Researcher: The target is a putative pterin-4-alpha-carbinolamine dehydratase from Alphaproteobacteria.

Target sequence: MAERLSEDARKAAVKALSGWSEVAGREAIARVFTFRDFNEAFGFMARVALVAEKNDHHPEWRNVYKTVEVVLATHDAGGVTERDIRLAEAMNAIARQFGVA

Starting minibinder: MELTESEKNRIQSLYIAAGAAFRMGSEALKAKVGPEEYAEHEREHIEAVKSFRATMTDEEKRLLLALLKKYPELLKYYSDEFLAELEAA

The predicted pose of the binder on its target:
């Protein structure tokens, strides 16, 4: 069972996650990904969605053309868990396949 | 009873993975933006889905097939030809 991370663990994990930050006023983490065009943004989302379904953990996200806005939290736990960190890592890895650091 | 946030997030991800978000609400979108703008959105989505499907790894194909077995209502968005391609992965 994924448990809510302590404040110290959360802050350390986010510091190690390129491009991610904590959300003001909410225990969640966020990143905005920008791709070269919609084709890449869609490909990113589709690949992430397969991982999300495999792991039964899904992002809060919104696509506007070449931009994907992501928020991760574990609603059952009332905050951020290792599931959010793992999905953020997977998203960063997939984004790197498109040349997005 | 309203959907939880987790349920909403899962549903959105499923339709994105299936390339089905484009087909959901298509008649409403067409009515809202008109046929010309809708056709442009349709072309963009069709091309993005084609590009994704053309570059899927075997593992991604297996994950998609597993997803479709779990949610058979999404099968209607796929040709028999593409489903055979997933089975072969």
């Amino acid at each position: 069972m994924a448990e809510r991370l302590s404040e110290d663990a959360r802050k350390a994990a986010v510091k190690a996650l390129s491009g991610w930050s904590e959300v003001a006023g909410r225990e969640a983490i966020a990143r905005v990904f920008t791709f070269r065009d919609f084709n890449e943004a869609f490909g990113f989302m589709a690949r992430v969605a397969l991982v999300a379904e495999k792991n039964d953990h899904h992002p809060e996200w919104r696509n506007v053309y070449k931009t994907v806005e992501v928020v991760l939290a574990t609603h059952d736990a009332g905050g951020v868990t290792e599931r959010d960190i793992r999905l953020a890592e997977a998203m960063n890895a997939i984004a790197r396949q498109f040349g997005v650091a | 009873m309203e959907l939880t946030e987790s349920e909403k997030n899962r549903i959105q991800s499923l339709y994105i993975a299936a390339g089905a978000a484009f087909r959901m609400g298509s008649e409403a979108l067409k009515a809202k933006v008109g046929p010309e703008e809708y056709a442009e959105h349709e072309r963009e989505h069709i091309e993005a889905v084609k590009s994704f499907r053309a570059t899927m790894t075997d593992e991604e194909k297996r994950l998609l097939l597993a997803l479709l077995k779990k949610y058979p209502e999404l099968l209607k968005y796929y040709s028999d030809e593409f489903l055979a391609e997933l089975e072969a992965a």

Modeller: Every structure and every effect on binding here is predicted by computation rather than measured.

Researcher: The first round makes N9R and R10K in the binder's first helix. What happens?

Modeller: Both original residues touch target His58, and Asn9 also meets target Pro59 and Glu60. The pair comes out ahead in the prediction and becomes the incumbent. Arg9 forms a salt bridge with target Glu60, and Lys10 with target Asp56, although binder Gln12 loses its hydrogen bond to target Trp61's backbone. Pairing charges with this acidic patch probably helps.

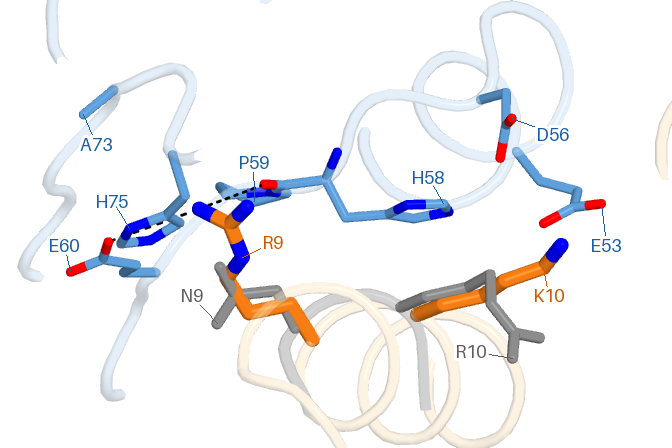
N9R and R10K near target Asp56, His58 and Glu60, with old side chains gray, new ones orange and target residues blue. In every panel, a dashed line is a polar contact in that particular model; the discussion ignores those that don't recur across predictions.

Researcher: What about Q12L and I16Y in the same helix?

Modeller: Gln12 grazes target Trp61, while Ile16 rests against target Met45, Ala46, Ala49 and Trp61. This variant falls far behind in the prediction, with no reliable placement on the target. Tyrosine may be too bulky for the space isoleucine fills.

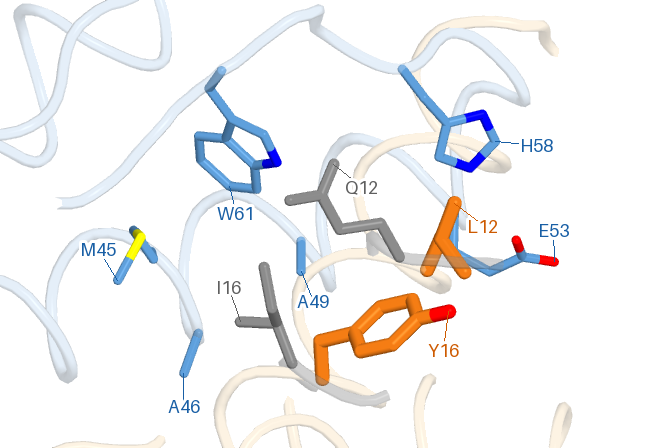
I16Y and Q12L overlaid on the earlier pose, near target Met45, Ala49 and Trp61.

Researcher: And H41R in helix 3 with L67I in helix 4?

Modeller: His41 has no lasting contact, and Leu67 touches target Glu53. The prediction puts this ahead, so both mutations carry forward. Arg41 stays off the target, Ile67 adds target Leu50, and binder Lys10 gains a salt bridge to target Glu53. The extra nonpolar packing may help, though neither mutation is tested alone.

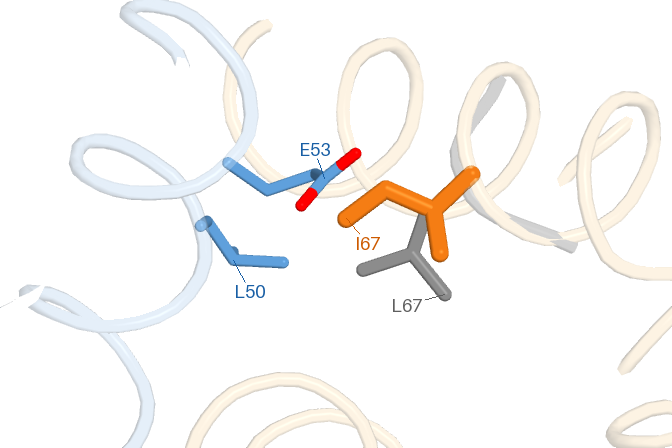
L67I beside target Leu50 and Glu53.

Researcher: How do R41K and E47M fare in helix 3?

Modeller: Arg41 has no regular partner, and Glu47 only brushes target Asn39. The result is about level, leaving the incumbent in place. The replacements are just as peripheral, which probably explains it, although binder Glu44 picks up target Phe38.

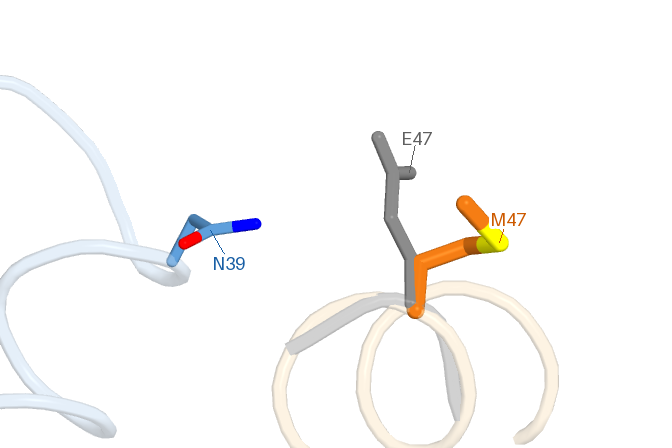
E47M near target Asn39.

Researcher: What do V49F and L64D do?

Modeller: Val49 in helix 3 meets target Phe42, and Leu64 in helix 4 meets target Leu50. The pair comes out far behind, without a dependable pose. A ring could crowd the first contact, and a charge is probably costly at the second.

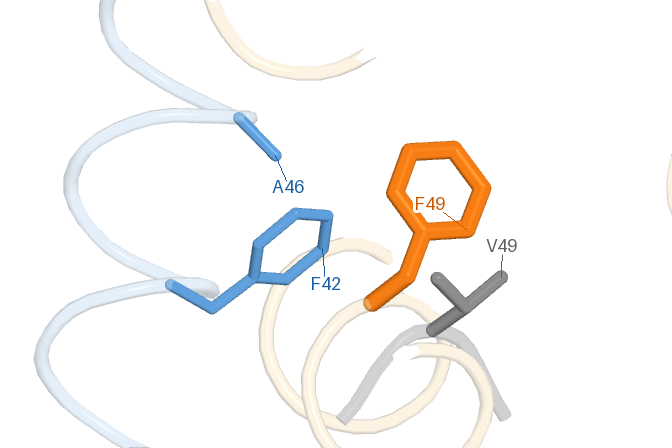
V49F superimposed on the earlier pose, beside target Phe42 and Ala46.

Researcher: How about A17V with S51T?

Modeller: Ala17 in helix 1 hardly reaches target Ala49 and Leu50, while Ser51 in helix 3 hydrogen-bonds to target Asn39. This comes out ahead in the prediction and is the new incumbent. Val17 settles against both of its neighbours, and Thr51 keeps the hydrogen bond while adding packing. Binder Phe52 gains target Leu50, though a few other contacts loosen. Modest enlargement seems to fill spare room while preserving each site's chemistry.

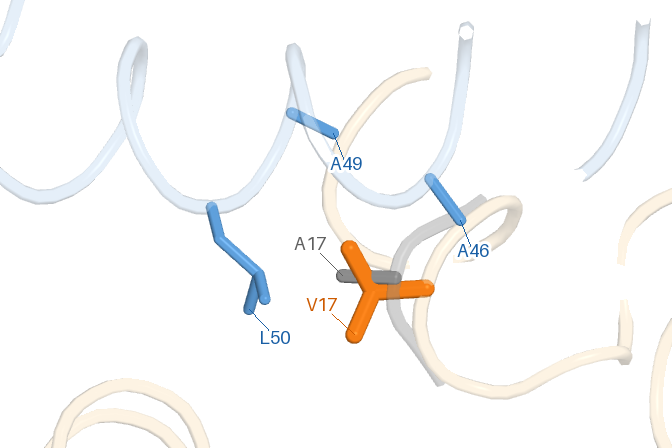
A17V facing target Ala46, Ala49 and Leu50.

Researcher: What follows from G19I and E60Q?

Modeller: Gly19, in a loop, skims target Phe42. Binder Glu60, in helix 4, lies against target Arg47 and Leu50 and forms a salt bridge with that arginine. The variant lands far behind, and its position is uncertain. Losing the charge could be responsible, as could replacing a flexible glycine.

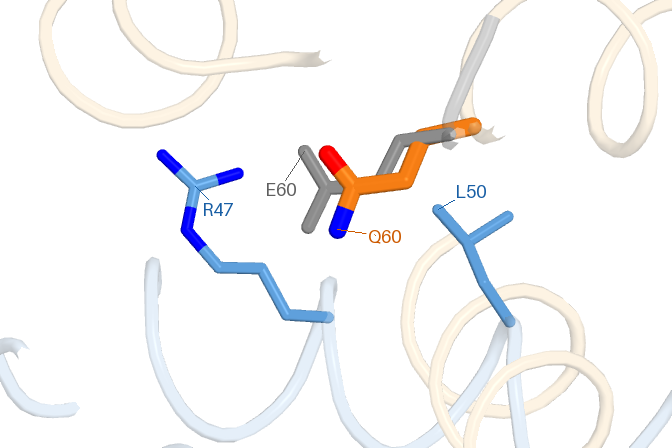
E60Q overlaid on the earlier pose, near target Arg47 and Leu50.

Researcher: And E60D with K70M, both in helix 4?

Modeller: Binder Glu60 and Lys70 form salt bridges with target Arg47 and Glu53, respectively. In the prediction this trails far behind, with no trustworthy pose. Aspartate keeps the charge but may lack the reach, while methionine cannot form a salt bridge.

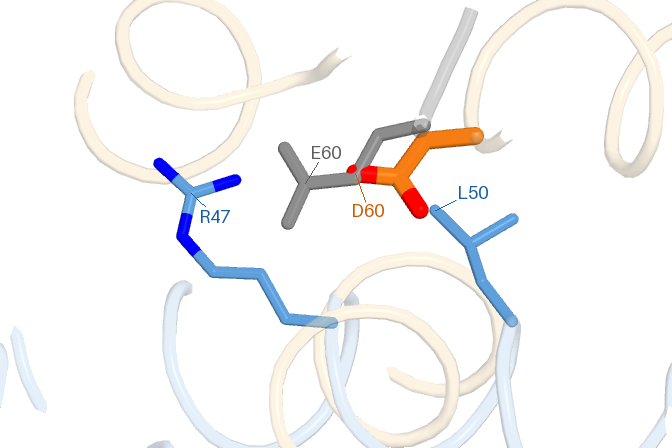
E60D placed on the earlier pose, beside target Arg47 and Leu50.

Researcher: Where do V17F and L63Y land?

Modeller: Val17 contacts target Ala49 and Leu50, and Leu63 in helix 4 contacts target Leu50 and Lys54. The mutations come out far behind. Phe17 keeps its partners, but binder Tyr63 and Phe52 lose target Leu50, and binder Lys70 loses its salt bridge. The larger rings plausibly disturb the fit around that leucine.

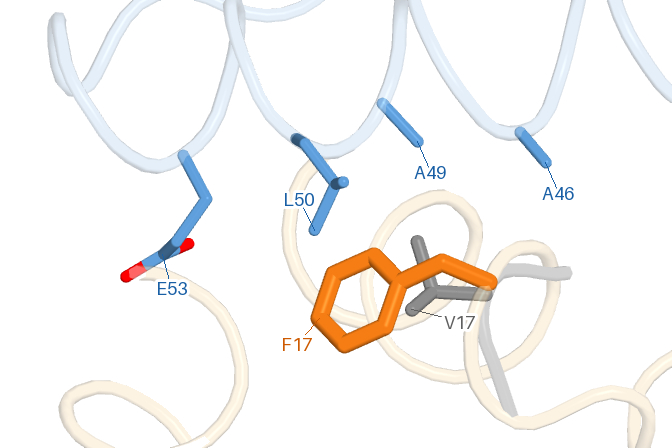
V17F among target Ala46, Ala49, Leu50 and Glu53.

Researcher: What about S13D and L64A?

Modeller: Ser13 in helix 1 sits against target Ala49, and Leu64 now only grazes target Leu50. The prediction leaves this far behind. The binder shifts, neither new residue holds a contact, and interactions with target Met45, Leu50 and Glu53 drop away elsewhere. Aspartate may be unwelcome beside a nonpolar surface, and alanine may remove support within the binder.

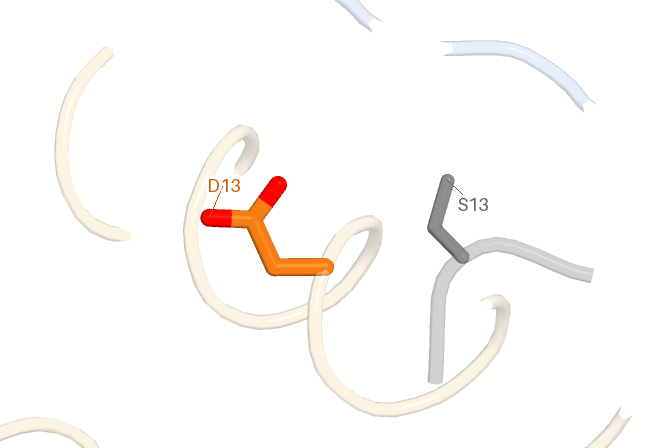
S13D, with the old binder laid onto the new pose and no target residue close enough to draw.

Researcher: And S13Y with V49Q?

Modeller: Ser13 touches target Ala49, and Val49 touches target Phe42. This pair also finishes far behind. Tyr13 reaches target His58, Pro59 and Trp61, hydrogen-bonding to the proline's backbone, and Gln49 still meets Phe42. However, binder Ile16 loses target Ala46 and binder Phe52 loses target Leu50. The new contacts apparently cannot offset disturbed central packing or a polar group replacing valine.

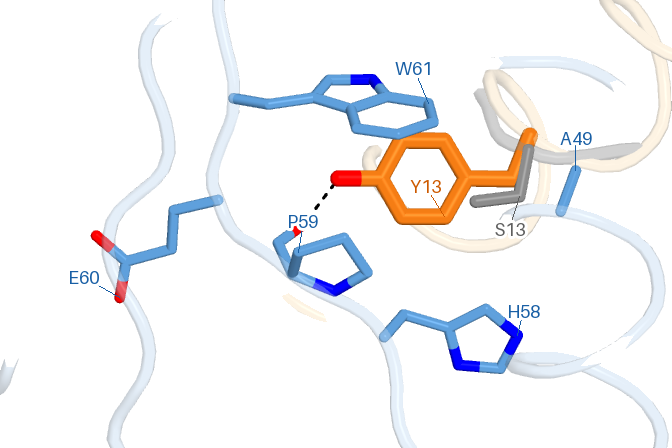
S13Y near target His58, Pro59 and Trp61.

Researcher: How does the round with H45V and E60W go?

Modeller: His45 in helix 3 lies against target Phe38 and Phe42, and binder Glu60 pairs with target Arg47. The design comes out far behind in the prediction and cannot be placed reliably. Tryptophan removes the charge, and valine may cover the two rings poorly.

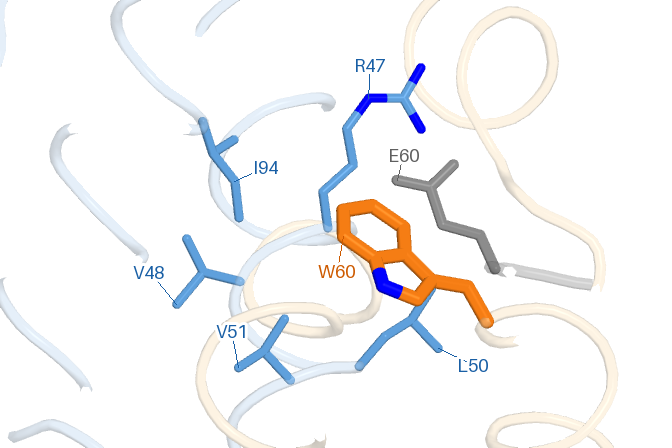
E60W overlaid on the earlier pose, near target Arg47, Leu50 and Val51.

Researcher: What of L14K and V49I?

Modeller: Leu14 in helix 1 leans on target Glu53, and Val49 on target Phe42. The variant ends far behind, with its pose unresolved. Lysine near glutamate sounds attractive, but leucine's packing may matter more. Alternatively, even isoleucine's extra carbon may not fit.

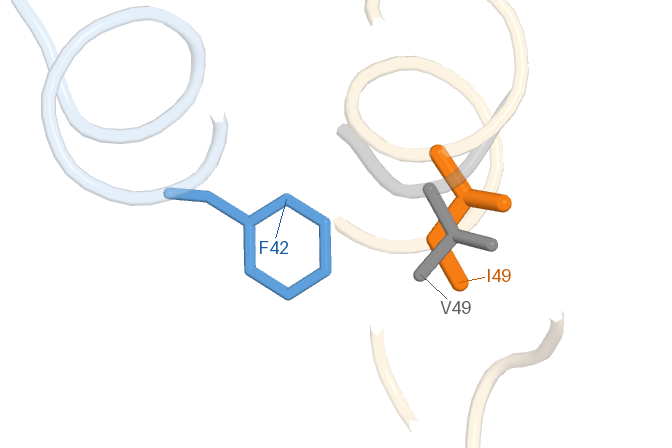
V49I beside target Phe42.

Researcher: And E47V with T55I, in helix 3?

Modeller: Glu47 brushes target Asn39, while Thr55 hydrogen-bonds to target Arg47. These fall far behind in the prediction, yielding no convincing complex. Since binder position 47 tolerates methionine in an earlier round, the lost threonine hydroxyl is the likelier cause.

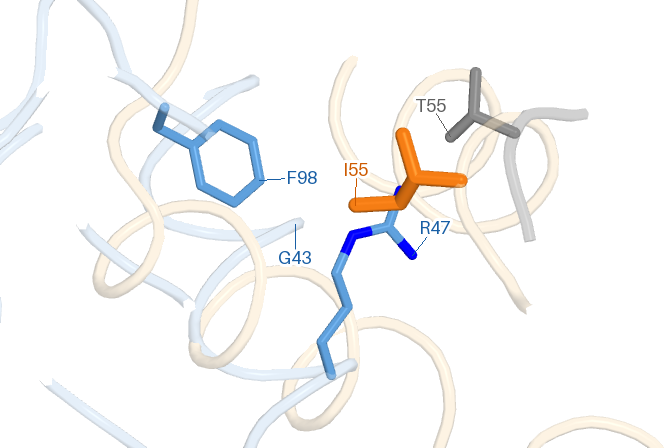
T55I superimposed on the earlier pose, near target Gly43, Arg47 and Phe98.

Researcher: How do L14Y and L63W turn out?

Modeller: Binder Leu14 rests against target Glu53, and binder Leu63 against target Leu50 and Lys54. The prediction puts the pair far behind and offers no dependable pose from which to read new contacts. Either ring may be too large for a space that suits leucine.

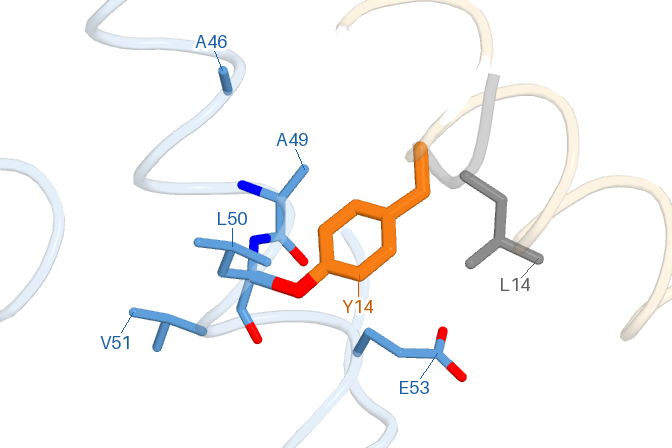
L14Y near target Ala49, Leu50 and Glu53.

Researcher: What happens with F52Y and E59R?

Modeller: Phe52 in helix 3 nestles among target Phe42, Ala46, Arg47 and Leu50. Glu59 in helix 4 lightly touches target Lys54. The variant comes out far behind, with no secure placement. Burying a hydroxyl could be costly, and arginine could repel the lysine.

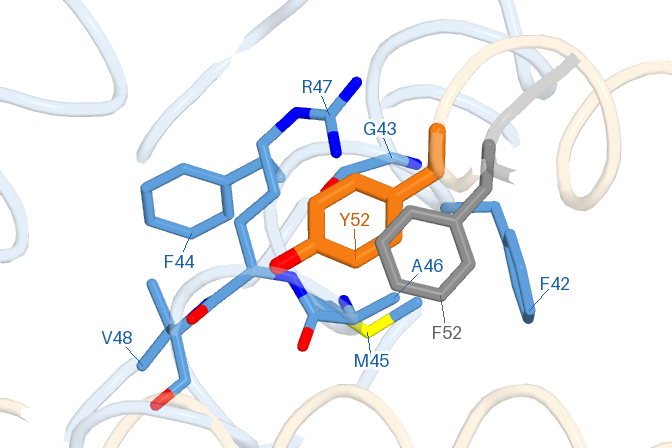
F52Y overlaid on the earlier pose, among target Phe42, Ala46 and Arg47.

Researcher: How do I16E and H45F compare with the incumbent?

Modeller: Ile16 now contacts target Phe42, Met45, Ala46 and Trp61, and binder His45 contacts target Phe38 and Phe42. The pair comes out far behind. Phe45 retains both partners, whereas Glu16 merely grazes target Met45. That suggests the trouble is a charge in a hydrophobic patch.

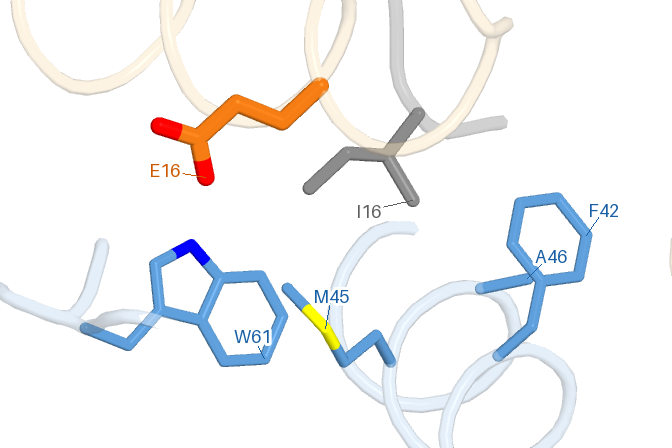
I16E near target Phe42, Met45, Ala46 and Trp61.

Researcher: And H45Q with F52V?

Modeller: His45 covers target Phe38 and Phe42, while Phe52 stretches from target Phe42 to Leu50. The prediction places this behind. Gln45 keeps only target Phe38, Val52 keeps only target Phe42 and Ala46, and binder Arg9 loses its salt bridge. Without the rings, the binder probably covers too little of this target helix.

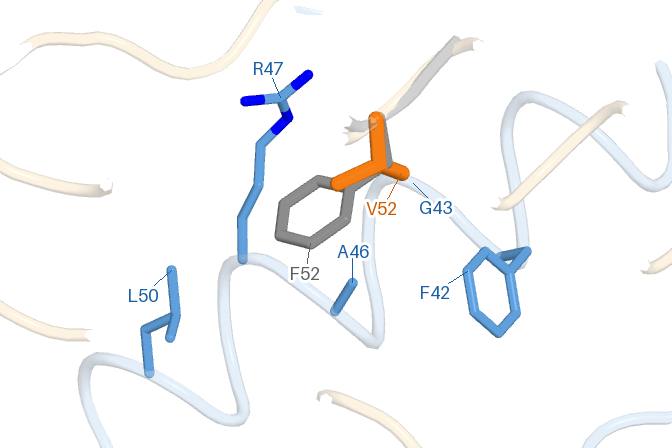
F52V facing target Phe42, Ala46, Arg47 and Leu50.

Researcher: What about S13A and T55S?

Modeller: Ser13 meets target Ala49, and Thr55 hydrogen-bonds to target Arg47. The variant comes out roughly even, so the incumbent stays. Ala13 keeps its contact and adds target His58, and Ser55 preserves the hydrogen bond. Binder Lys70 loses its salt bridge, and binder Arg9 approaches the like-charged target Arg26. Small size at 13 and a hydroxyl at 55 seem sufficient.

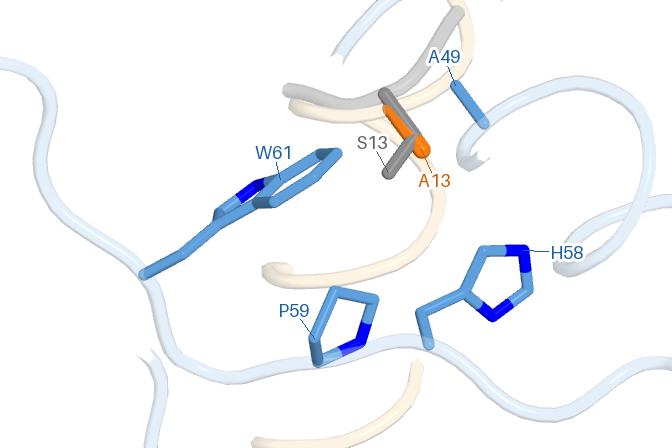
S13A near target Ala49, His58, Pro59 and Trp61.

Researcher: Which design is best overall?

Modeller: The one carrying N9R, R10K, A17V, H41R, S51T and L67I. It comes out far ahead of the start in the prediction, with a confidently modelled interface.

Its sequence: MELTESEKRKIQSLYIVAGAAFRMGSEALKAKVGPEEYAEREREHIEAVKTFRATMTDEEKRLLLAILKKYPELLKYYSDEFLAELEAA

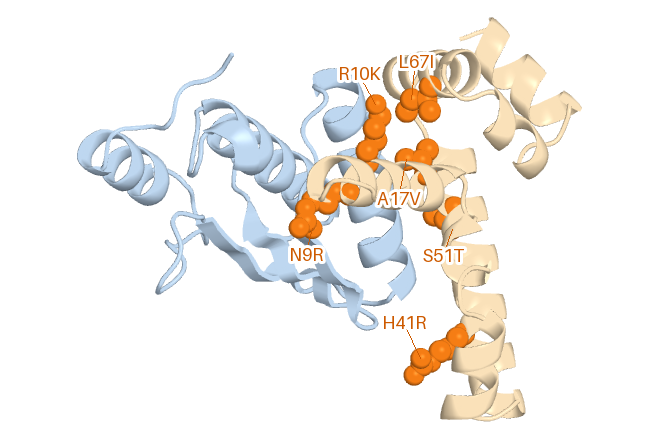
The whole final complex, with the target pale blue, the binder pale orange and side chains that differ from the start as orange spheres.

Researcher: So what does this target want from a binder?

Modeller: The predictions favor a closely fitted, mostly nonpolar centre. From the binder's first helix, Ile16 covers target Phe42, Met45, Ala46 and Trp61, Val17 meets target Ala49 and Leu50, and position 13 stays small. Binder His45, Ala48 and Val49 gather around target Phe38 and Phe42, while binder Phe52 and Leu63 flank target Leu50.

Around that centre, they favor matched polar partners: binder Arg9 with target Glu60, binder Lys10 and Lys70 with target Glu53, and binder Glu60 with target Arg47. Hydroxyls at binder positions 51 and 55 suit target Asn39 and Arg47, and aliphatic side chains at 14 and 67 rest against target Glu53.

They disfavor designs with acids at binder positions 13, 16 or 64, large rings at 13, 14, 16, 17 or 63, or the replacements tried for binder His45, Val49, Phe52 and Glu60. Because the mutations come in pairs, each individual preference remains an inference.